# An antibody Fv against a legume small auxin up regulated protein

The starting design was an antibody Fv that sat with its heavy chain against the helices of the target, a small auxin up regulated protein from Fabaceae, and its light chain against neighbouring loops and strands. All structures and binding changes here were computed, and none was checked by measurement.

Target: MEEGGSRRGYVPVLVGTRKEDVEKIWVTIKAIQHLTIVELLEQSAKEYGYQNGVLKITCDADKFKTILHNISRK

Starting design: VH: EVQLVESGGGLVQPGGSLRLSCAASGFNIRTEAVTWVRQAPGKGLEWIGYIYLSDIVIYYASWAKSRSTISRDTSKNTVYLQMGSLRAEDMAVYYCARQLMDGDAYMDAWGQGTTVTVSS VL: AIRMTQSPSSFSASTGDRVTITCQASESIGKDLSWYQQKPGKAPKLLIYYADKLQSGVPSRFSGSGSGTDFTLTISSLQPEDFATYYCAQHGGILYSPAVFGGGTKVEIK

Numbering runs sequentially along each chain, without an antibody scheme. Heavy Arg30 paired with target Glu39 and Glu42, while heavy CDR2 lay across target Ile32, Gln33 and Leu41. Light Asp32 formed a salt bridge with target Arg8. Each design was compared with the reference, meaning the best so far.

## Light CDR3 and heavy CDR2

The first design combined light Gly93→Leu and Tyr96→Phe. The glycine had grazed target Ile29, and the tyrosine had rested on target Gly53. The predicted call: better, making this the reference. Leu93 brushed target Arg8, Gly9 and Ile29, while Phe96 added target Leu55. Extra nonpolar contact may have helped, but this design could not separate the mutations.

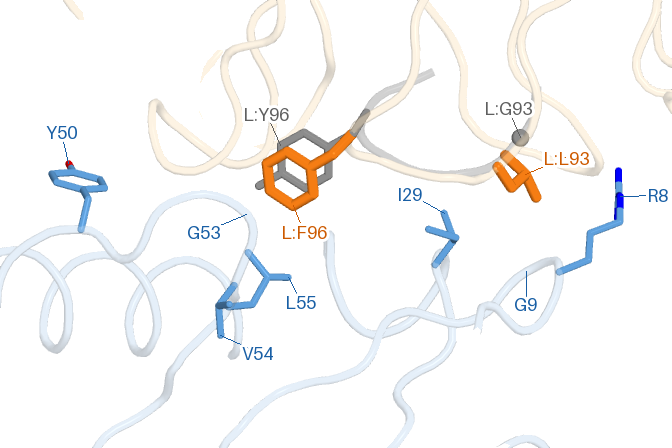
Light Gly93→Leu and Tyr96→Phe near target Arg8, Ile29, Gly53 and Leu55, with old side chains gray, new ones orange and target residues blue. Throughout, dashed lines are the polar contacts of just the one model drawn; only those that persist from model to model count as bonds in the text.

Light Phe96→Leu replaced the ring lying on target Gly53 and Leu55. In the model, it probably left the binder holding the target far less tightly. Leu96 found no stable contact, suggesting that a shorter, branched side chain could not substitute for a flat ring against glycine's exposed backbone.

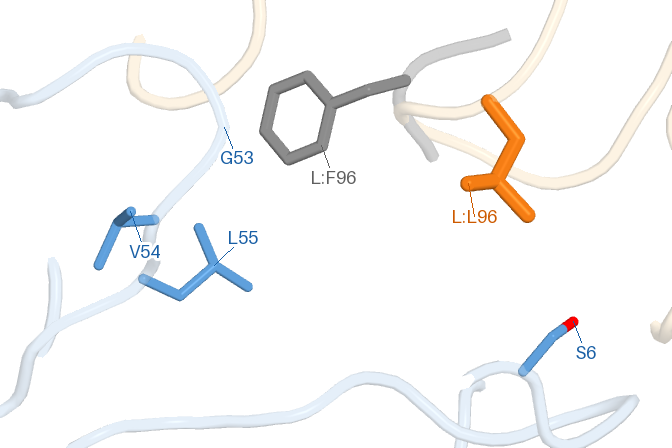
Light Phe96→Leu beside target Gly53, Val54 and Leu55.

Heavy Leu53→Phe enlarged a residue nestled against target Ile32 and Gln33. Computationally, this design bound very unfavorably compared with the reference. The ring also reached target Val38 and Leu41, but heavy Ser54 lost its hydrogen bond to target Glu42, and light Phe96 left target Leu55. The added bulk likely disturbed the surrounding fit.

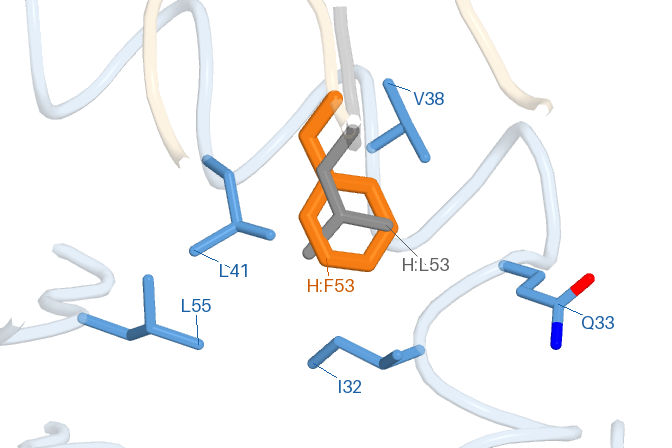
Heavy Leu53→Phe among target Ile32, Gln33, Val38 and Leu41.

Heavy Asp55→Gly came together with light Leu93→Gly. The aspartate had packed against and hydrogen-bonded to target Tyr50, and the leucine had brushed target Arg8, Gly9 and Ile29. The predicted call: much worse. The glycines only skimmed target Tyr50 and Ile29, respectively, and salt bridges from heavy Arg30 to target Glu39 and heavy Arg72 to target Glu42 disappeared. Either mutation, or both, could have loosened the interface.

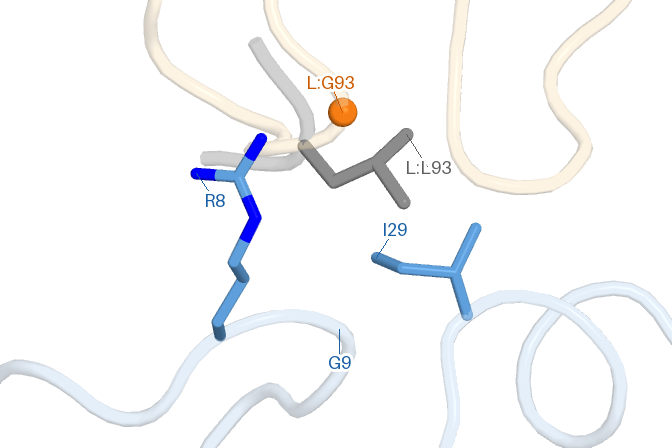
Light Leu93→Gly beside target Arg8, Gly9 and Ile29.

Light Phe96→Gly removed the side chain covering target Gly53 and Leu55. Binding was predicted to be weaker. Gly96 made no lasting contact, again pointing to a need for the ring. Heavy Leu53 picked up target Leu55, and heavy Ile58 gained a backbone hydrogen bond to target Asn52, which may explain why glycine cost less than leucine.

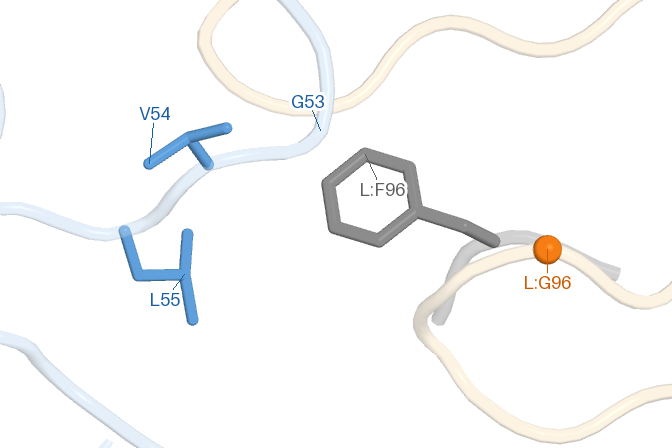
Light Phe96→Gly beside target Gly53, Val54 and Leu55.

Heavy Tyr52→Phe removed the hydroxyl from a residue that had packed on and hydrogen-bonded to target Gln33. Computationally, this design bound more favorably, and it became the reference. Phe52 stayed on Gln33 and reached target Ile29, as did heavy Met101, whose backbone bonded to Gln33. Light Leu93 settled onto target Arg8, although light Tyr50 eased off it and light Phe96 left target Leu55. A wholly nonpolar ring probably suited the patch around Ile29 better.

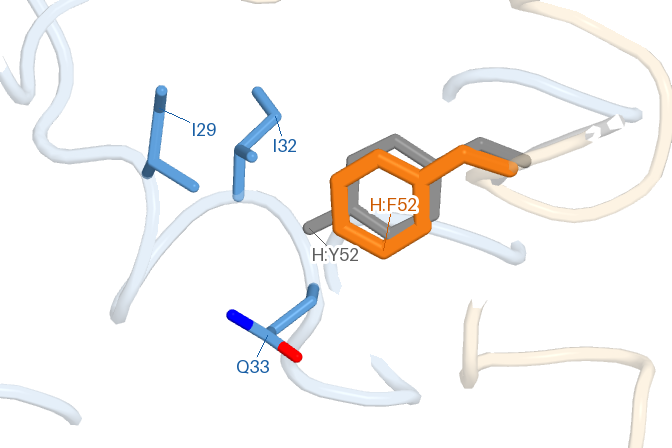
Heavy Tyr52→Phe beside target Ile29, Ile32 and Gln33.

## Heavy CDR3 and light CDR1

Heavy Asp102→Glu lengthened an acid that had only grazed target Lys30. The predicted call: no real difference. Glu102 had no persistent partner, and heavy Phe52 lost touch with target Ile29. Despite the opposite charges, neither acid formed a salt bridge with the lysine, so there was apparently little to lose.

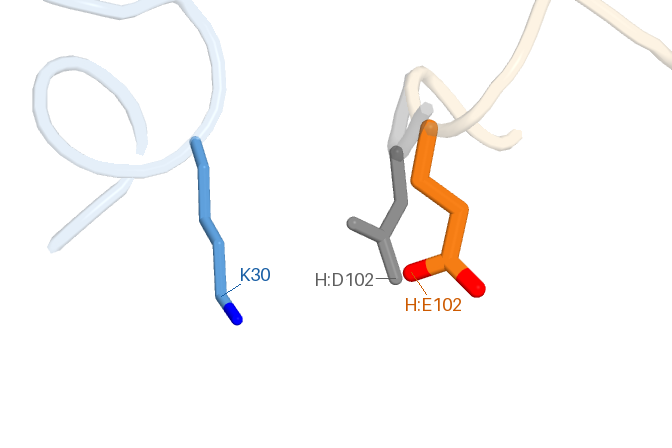
Heavy Asp102→Glu near target Lys30.

Heavy Gly103→Asp added an acid where the backbone had hydrogen-bonded to target Arg8. The binder was expected to hold the target about as tightly. Asp103 kept that bond without adding a salt bridge, suggesting that its side chain stayed out of the interface.

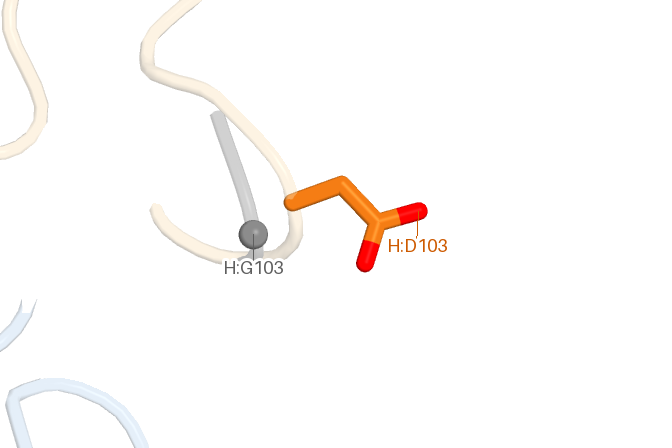
Heavy Gly103→Asp, with no target residue close enough to be drawn.

Light Asp32→Glu extended the acid that lay against target Arg8 and paired with its charge. Computationally, this design bound comparably to the reference. Glu32 preserved both interactions, though heavy Met101 slipped off target Ile29 and light Leu93 lost contacts with target Arg8 and Gly9. The long, flexible arginine could presumably meet a carboxylate at either length.

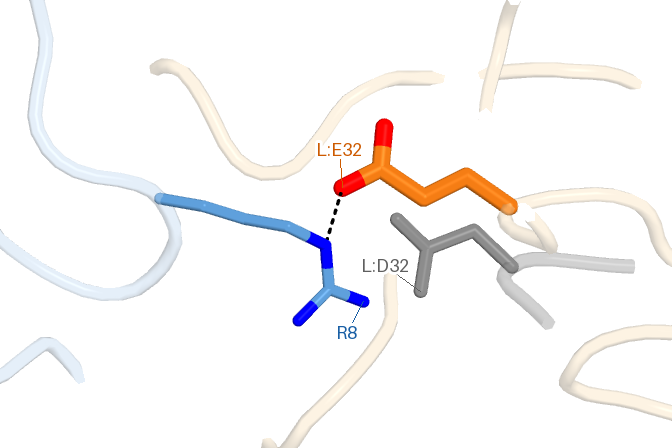
Light Asp32→Glu beside target Arg8.

Heavy Gly103→Asn put a neutral amide at the position whose backbone held target Arg8. The predicted call: about the same. The hydrogen bond persisted, as one might expect for an interaction that needs no side chain.

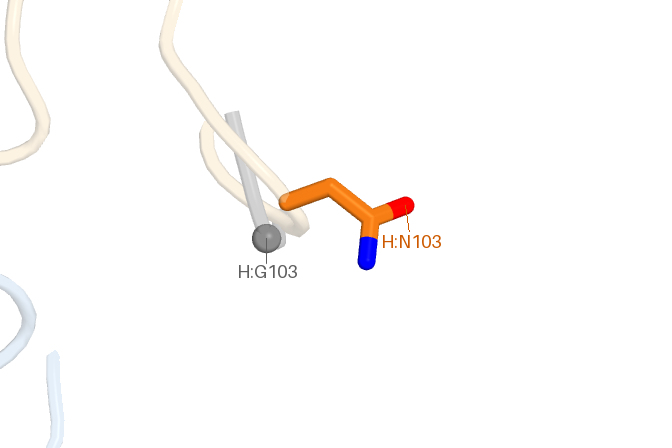
Heavy Gly103→Asn, with no target residue near enough to be shown.

## The light chain at the target's N-terminal loop

Light Ile94→Tyr changed a residue that had leaned on target Ser6. It was predicted to tighten binding, and this design became the reference. Tyr94 packed against target Arg7 and Arg8, and heavy Asp104 gained a salt bridge to Arg8, while heavy Ile56 left target Tyr50. Aromatic rings pair well with arginine's aliphatic stem and flat, charged tip, which likely explained the gain.

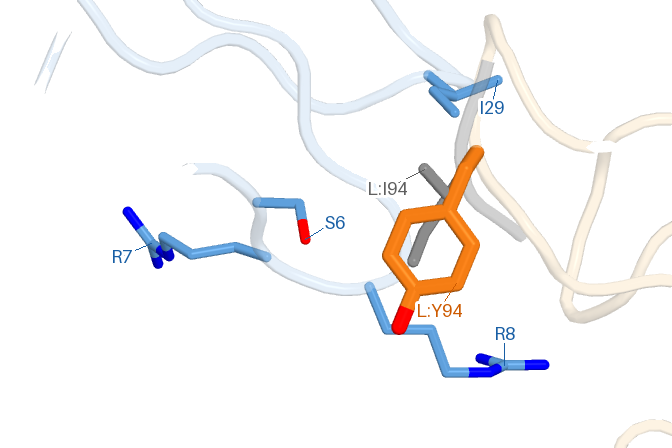
Light Ile94→Tyr beside target Ser6, Arg7 and Arg8.

Light Asp32→Ser removed the charge from the salt bridge with target Arg8. Computationally, this design bound less favorably than the reference. Ser32 scarcely reached the arginine, heavy Gly103 and Asp104 lost their bonds to it, and light Leu93 left target Ile29. The acid may have been positioning Arg8 for its other partners.

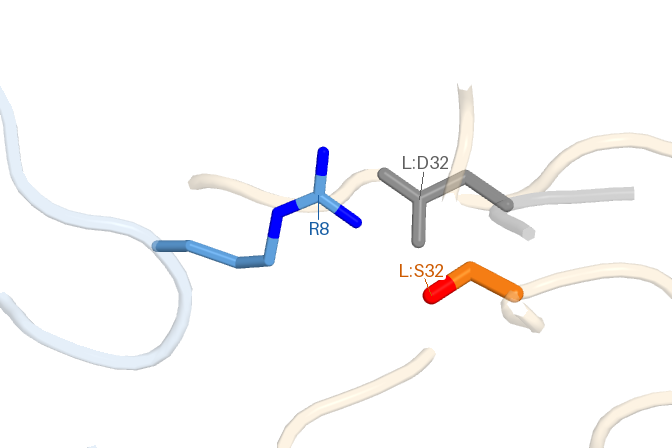
Light Asp32→Ser beside target Arg8.

Light Asp32→Leu was paired with light Tyr50→Ser, replacing a salt bridge and a glancing contact, both with target Arg8. The predicted call: worse. Leu32 packed against the arginine, while Ser50 made no sustained contact. Light Gly92 gained a backbone hydrogen bond to Arg8, but heavy Gly103, heavy Asp104 and light Leu93 all let go of it. Losing the charge was a plausible cause, although the tyrosine's share was not isolated.

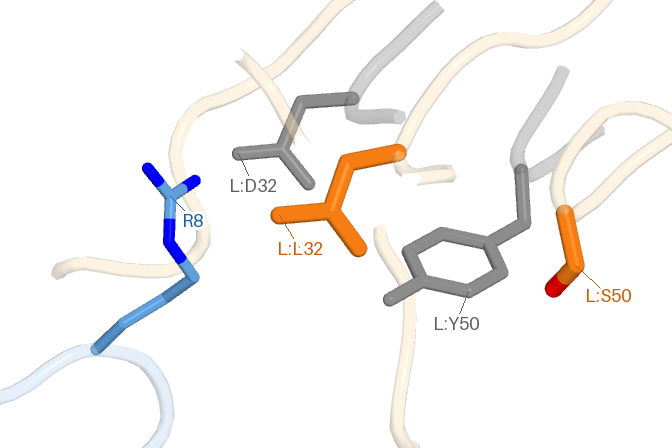
Light Asp32→Leu and Tyr50→Ser near target Arg8.

## The CDR3 loops of both chains

Light Phe96→Tyr restored the hydroxyl to the ring resting on target Gly53. In the model, it probably left binding about as tight. Tyr96 kept the packing and hydrogen-bonded to the Gly53 backbone, and heavy Ile56 returned to target Tyr50. The ring seemed to matter more than its hydroxyl, hinting that light Leu93 had supplied the first design's gain, though the background had since changed.

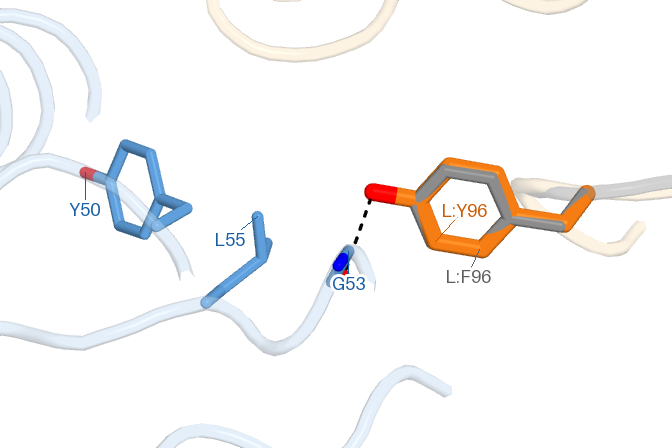
Light Phe96→Tyr near target Tyr50, Gly53 and Leu55.

Heavy Gly103→Asp was tried again at the backbone contact with target Arg8, now with light Tyr94 present. Computationally, it bound much like the reference. The backbone bond survived, but heavy Asp104 lost its salt bridge to Arg8, suggesting that this bridge added little or that something offset its loss.

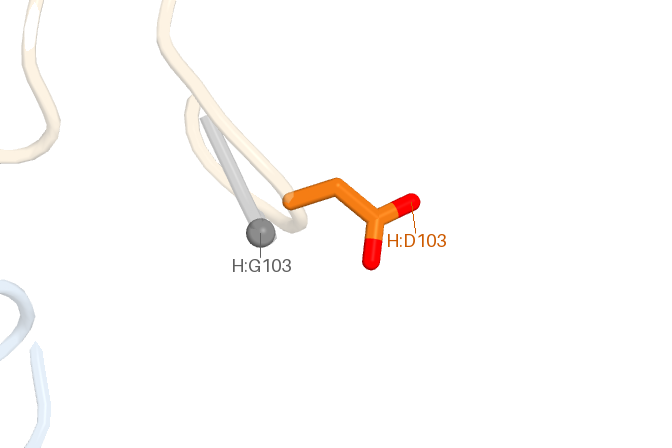
Heavy Gly103→Asp alone, with no target residue within drawing range.

Heavy Gly103→Gln placed a longer amide on that same backbone link to target Arg8. The predicted call: essentially unchanged. The link held, heavy Asp104 again lost its bridge, and heavy Ile56 regained target Tyr50. This position appeared to work through its main chain.

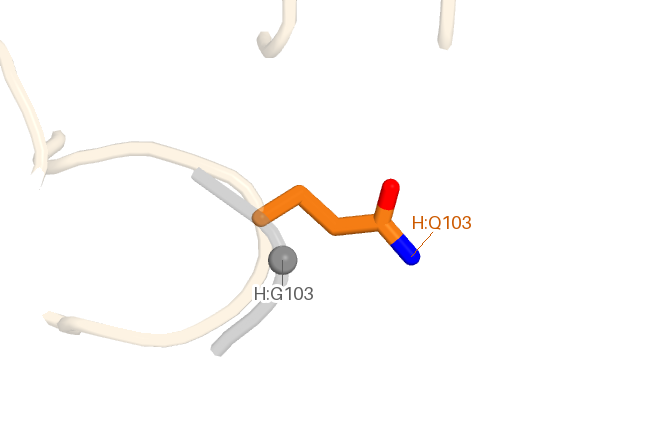
Heavy Gly103→Gln, with no target residue close enough to appear.

## The whole interface

The best design carried heavy Tyr52→Phe with light Gly93→Leu, Ile94→Tyr and Tyr96→Phe. It was predicted to bind far better than the starting design, with a confidently modelled interface.

Best design: VH: EVQLVESGGGLVQPGGSLRLSCAASGFNIRTEAVTWVRQAPGKGLEWIGYIFLSDIVIYYASWAKSRSTISRDTSKNTVYLQMGSLRAEDMAVYYCARQLMDGDAYMDAWGQGTTVTVSS VL: AIRMTQSPSSFSASTGDRVTITCQASESIGKDLSWYQQKPGKAPKLLIYYADKLQSGVPSRFSGSGSGTDFTLTISSLQPEDFATYYCAQHGLYLFSPAVFGGGTKVEIK

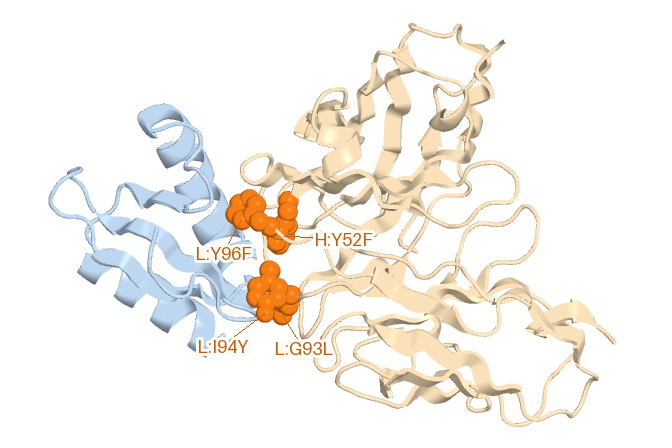
The final complex, with the target pale blue, the binder pale orange and side chains that differ from the start as orange spheres.

Around target Arg7 and Arg8, the predictions favored an acid at light 32, either Asp or Glu, and tyrosine at light 94, with leucine at light 93 a likely contributor. Over target Gly53, they favored an aromatic ring at light 96, either Phe or Tyr.

On the helices, they favored phenylalanine at heavy 52 and leucine at heavy 53, covering target Ile29, Ile32, Gln33 and Leu41. Heavy Arg30, Ser54 and Arg72 supplied polar partners for target Glu39 and Glu42, but were never mutated. The substitutions tried at heavy 102 and 103 offered no predicted gain.

The predictions argued against enlarging heavy 53 to phenylalanine, removing the ring at light 96, neutralizing light 32, or putting glycine at both heavy 55 and light 93.